# Designing a minibinder for a Runella CHAP domain-containing protein

Target: METCDIANDLEQYGSLKNGSKVVIDKKKDEGSCWEFVEMALREKGYQNHEKGGLGDLYVWGAPVDERLIKTGDILQFYKHEYKLKNGTRSKRGPLHTAIVSSYNDDRSIVRVWEQHVTKPSRVVRNKVYLKATGDCEEVIGEVKAFRPVKRLR

Starting binder: QLITEAEMRMMLPALLQFSLYLNMADNIEDIAEELRSKGASEEEIREEQKKVARKYGKKMVEYLGLPVDMNSDENAERFYDFIMKEIARRENQ

All structures and binding effects described here are computed, not measured.

## Round 1

How does D26E/N27F affect predicted binding? It impairs it greatly, so the starting design remains the running best.

On the binder's second helix, Asp26 hydrogen-bonds to target Ser102 and forms salt bridges with Arg111 and Arg125, while binder Asn27 rests against target Asn104. The variant has no reliable pose. Both replacements are larger and may crowd this polar patch.

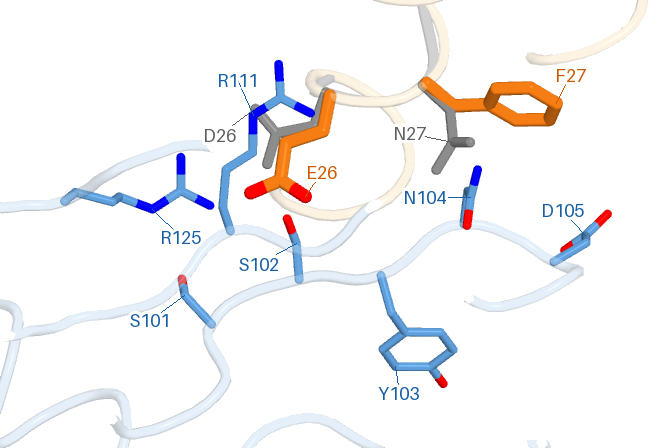
D26E/N27F overlaid on the earlier pose near target Ser102, Asn104, Arg111 and Arg125, with old side chains gray, new ones orange and target residues blue. Only one of the repeated predictions is pictured each time, with dashes for its possible hydrogen bonds; the discussion ignores those that don't recur across predictions.

## Round 2

Is the L22V/K55L version predicted to bind better than the running best? No, it is far poorer and is dropped.

Binder Leu22 grazes target Glu11, Ser101, Ser102 and Arg125. Lys55, on the binder's third helix, pairs with target Asp105. Uncharged leucine cannot make that salt bridge, which may matter, but the variant's placement is too uncertain to tell.

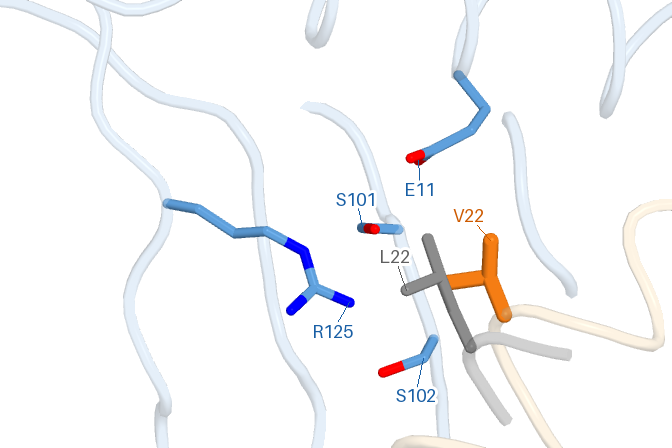
L22V beside target Glu11, Ser101, Ser102 and Arg125.

## Round 3

Does L22M/K55R improve the binder in the model? No, it makes it worse.

Arginine keeps the positive charge that suits target Asp105, and methionine stays hydrophobic, yet again no dependable pose emerges. Shape may matter as well as chemistry, at either position.

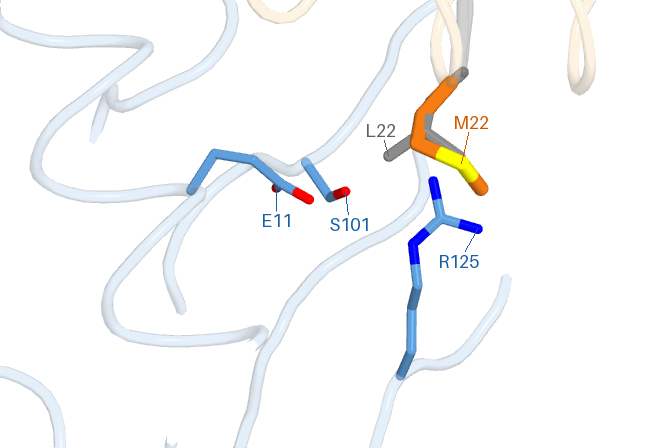
L22M beside target Glu11, Ser101 and Arg125.

## Round 4

Would F18K/L20M be expected to bind better or worse than the running best? About the same, so it is not kept.

Phe18, on the binder's first helix, lies against target Met1, Cys4, Asp5 and Ile6; lysine retains only Cys4. Binder Leu20 also meets Cys4, whereas methionine makes no lasting contact. Binder Gln17 trades its backbone hydrogen bond with target Ala7 for one with Asn8, and Ser19 gains a bond to Asn8, perhaps offsetting the lost packing.

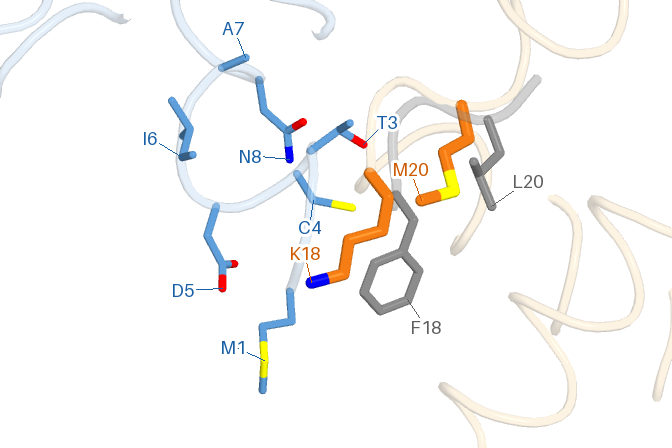
F18K/L20M near target Met1, Cys4, Asp5, Ile6, Ala7 and Asn8.

## Round 5

Can N23T out-bind the running best in the prediction? Yes, and it becomes the new running best.

Binder Asn23 touches target Ser102 and Tyr103 and hydrogen-bonds to the latter's backbone. Threonine keeps only the packing against Tyr103. Binder Asp26 now also nestles against Ser102, while the binder's Gln17 loses its bond to target Ala7 and its Phe18 leaves Ile6. The compact threonine may let the helix sit more snugly on the target's strand.

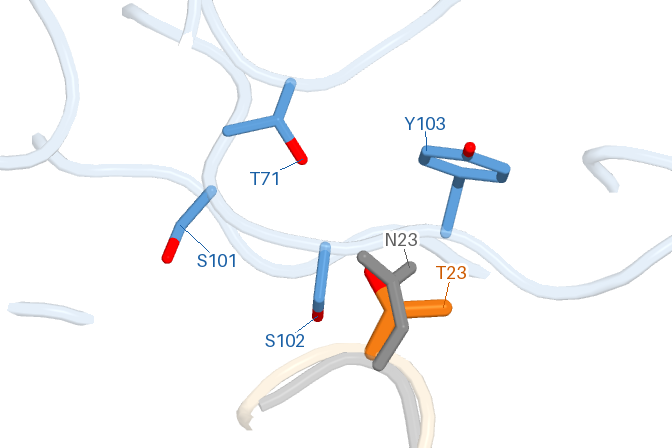
N23T beside target Thr71, Ser101, Ser102 and Tyr103.

## Round 6

What does S19Y/E29N do to modelled binding? It weakens it sharply and is discarded.

Ser19, in a binder loop, hydrogen-bonds to target Asn8 and sits against Thr71. Tyrosine keeps a bond to Asn8 and packs against it and Ala7, but leaves Thr71. Binder position 29 loses its negative charge and faint contact with target Arg111. Either the bulky ring or the missing charge could be responsible.

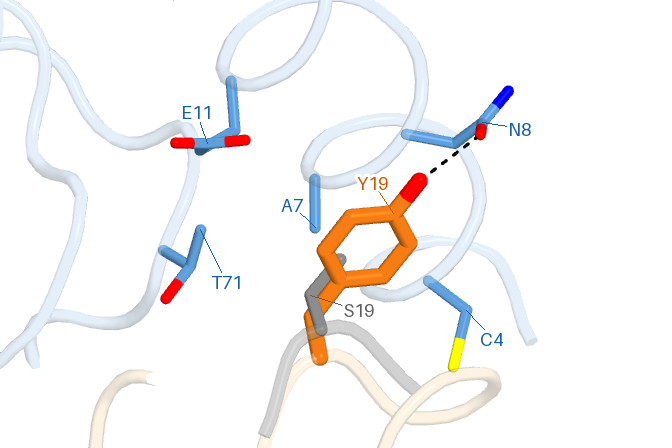
S19Y among target Cys4, Ala7, Asn8, Glu11 and Thr71.

## Round 7

Is F18N/I31A a better predicted binder than the running best? Yes, and both mutations carry forward.

Binder Phe18 by now only brushes target Cys4, whereas the smaller, polar asparagine settles against Met1. Binder position 31 has no steady contact with the target before or after. The Met1 contact may help, but the two mutations' effects cannot be separated.

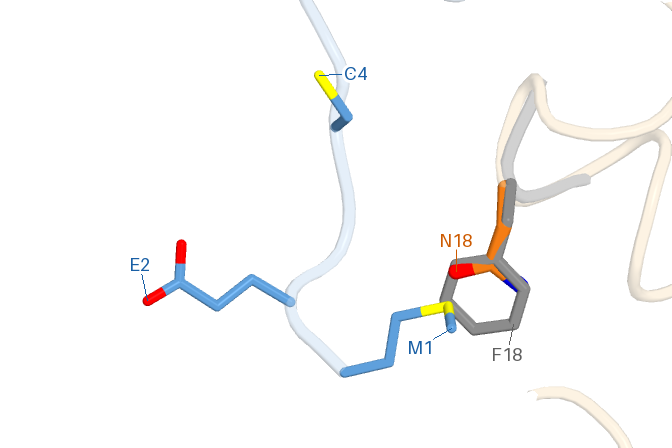
F18N near target Met1, Glu2 and Cys4.

## Round 8

Does Q17K strengthen computed binding? No, it is about the same, and Gln17 stays.

Both binder residues hydrogen-bond to target Asn8 through their backbone, which probably explains why the side chain matters little.

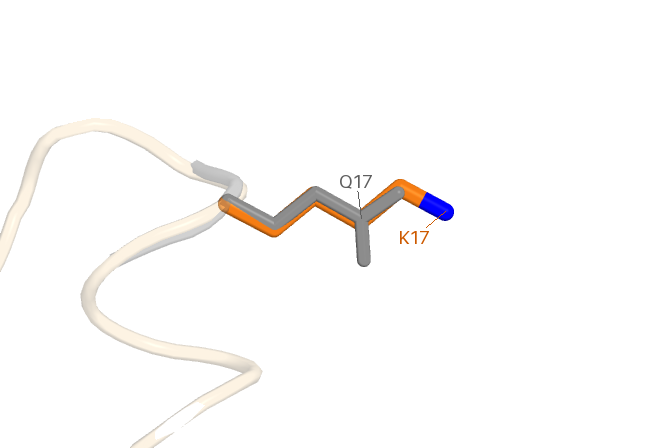
Q17K, with no target residue close enough to be drawn.

## Round 9

Would L22V/E33H bind better or worse than the running best in the model? Worse, so it is set aside.

The shorter valine at binder position 22 loses leucine's light touch on target Glu11. Binder Glu33 forms a salt bridge with target Lys127, which the largely neutral histidine does not replace. Either loss could contribute.

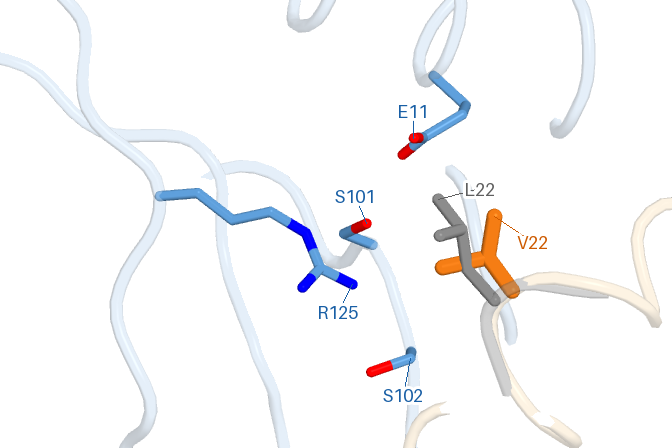
L22V beside target Glu11, Ser101, Ser102 and Arg125.

## Round 10

Can L22Q/E29Y beat the running best on predicted binding? No, it falls short.

Binder Gln22 leans on target Arg125 but gives up leucine's other light contacts. Binder Tyr29 skims target Arg111 as glutamate does, without the complementary charge. Every replacement of Leu22 so far fares worse, though always alongside another mutation.

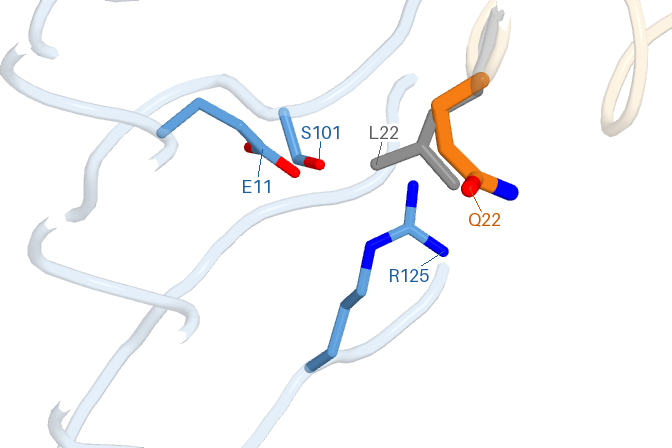
L22Q beside target Glu11, Ser101 and Arg125.

## Round 11

How does predicted binding respond to N18Y/D30E? It drops steeply, and neither mutation is kept.

Tyrosine at binder position 18 loses asparagine's contact with target Met1. Binder Glu30 preserves aspartate's salt bridges to target Arg111 and Lys127, but the binder shifts position. The extra length of either side chain may displace it.

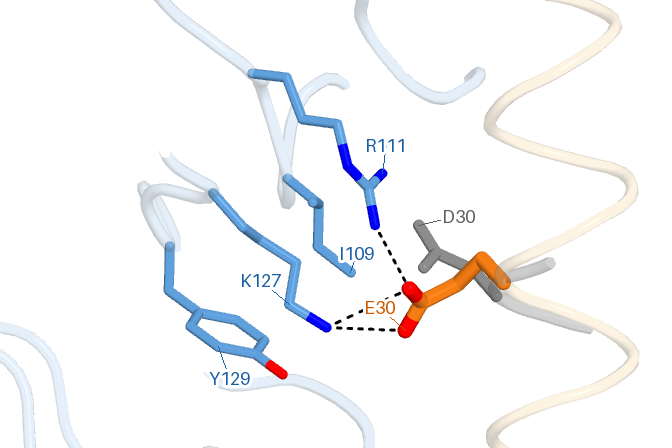
D30E near target Ile109, Arg111, Lys127 and Tyr129.

## Round 12

Is K59R expected to be a better binder than the running best? No, they are on par, and Lys59 stays.

On the binder's third helix, lysine only grazes target Met1, and arginine makes no persistent contact. So marginal a contact seems dispensable.

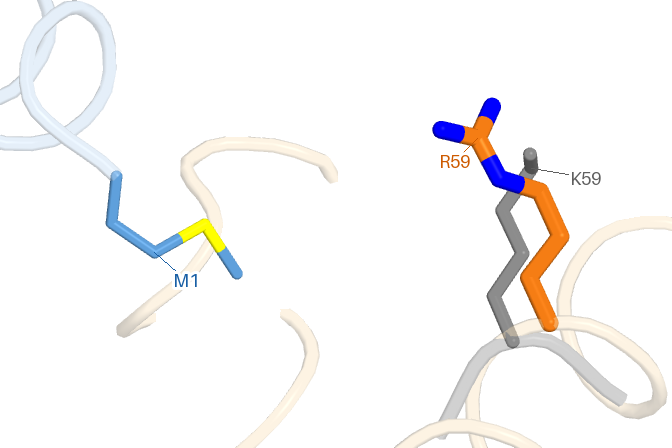
K59R near target Met1.

## Round 13

Does L16E/S19A make a better binder in the prediction? Yes, and this variant becomes the running best.

Binder position 16 brushes target Asn8 as either leucine or glutamate. Binder Ala19 gives up serine's hydrogen bond to Asn8 but stays against target Thr71. A small side chain may suffice there, although the contacts do not explain the gain or show which mutation provides it.

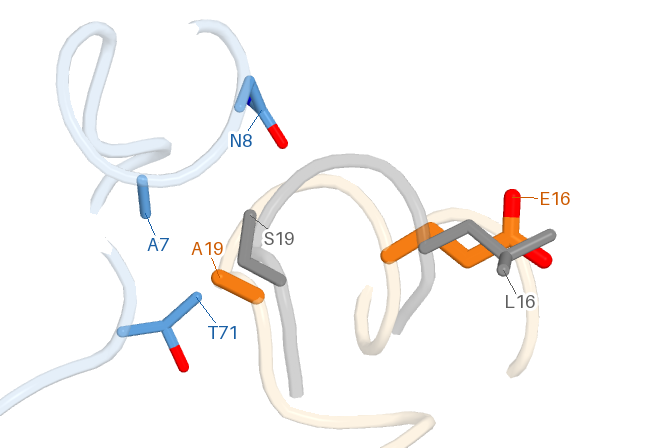
L16E/S19A near target Ala7, Asn8 and Thr71.

## Round 14

Would N27T be predicted to bind better or worse than the running best? Far worse, so Asn27 remains.

Binder Asn27 hydrogen-bonds to the backbone of target Tyr103 and packs against Asn104. Threonine scarcely reaches either, and binder Asp26 loses its packing against target Ser102. Asparagine's amide seems to have the length and geometry this strand needs.

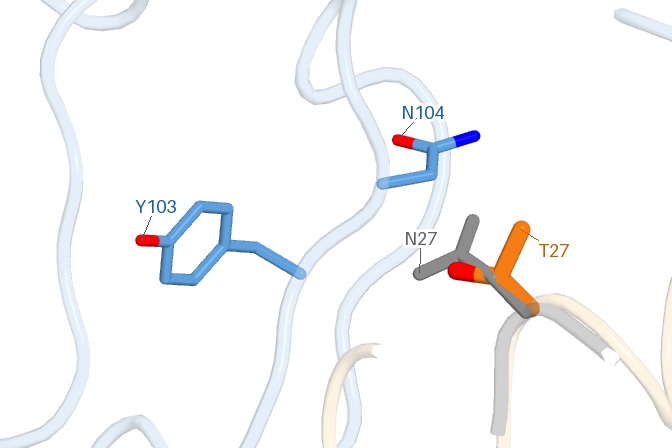
N27T beside target Tyr103 and Asn104.

## Round 15

Can Y56L outdo the running best in computed binding? No, it falls far short and is dropped.

Binder Tyr56 only just reaches target Asp105, yet the leucine variant has no reliable pose. So light a contact hardly explains this; the ring may instead support the binder's own helices.

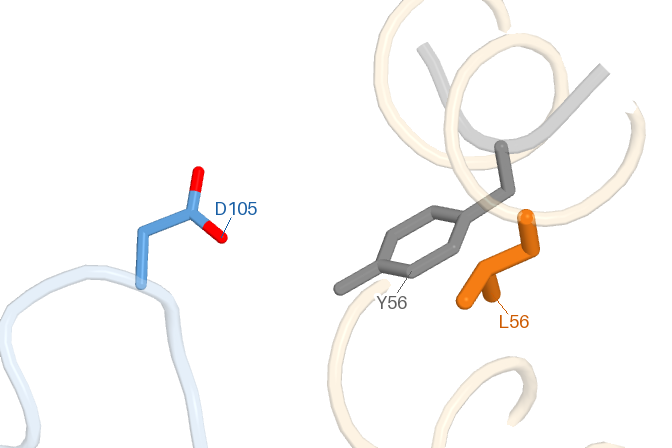
Y56L near target Asp105.

## What the target favors

The best design combines L16E/F18N/S19A/N23T/I31A and is predicted to bind far better than the starting one, with a confidently modelled interface.

Final binder: QLITEAEMRMMLPALEQNALYLTMADNIEDAAEELRSKGASEEEIREEQKKVARKYGKKMVEYLGLPVDMNSDENAERFYDFIMKEIARRENQ

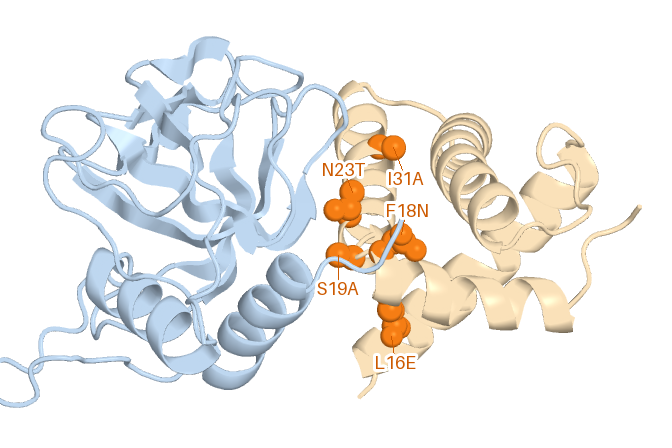
The final complex, with the target pale blue, the binder pale orange and side chains that differ from the start as orange spheres.

The predictions favor an acidic face on the binder's second helix: Asp26 for target Arg111, Arg125 and Ser102, Asp30 for Arg111 and Lys127, and Glu33 for Lys127. Alongside, they favor a compact threonine at 23 and asparagine at 27, bonded to the target's Tyr103 backbone.

Around this core, binder Lys55 supplies a positive charge for target Asp105, and binder Leu22 packs against target Glu11. The binder's small Asn18 and Ala19 meet target Met1 and Thr71. Its Glu34, Ser37 and Tyr63 contact target Gly134, Asp135 and Met1 respectively, but are untested.

The clearest predicted penalties come from N27T and Y56L, each tried alone. Paired mutations suggest also avoiding tyrosine at 18 or 19, longer acids at 26 or 30, loss of charge at 29 or 33, and replacement of Leu22 or Lys55.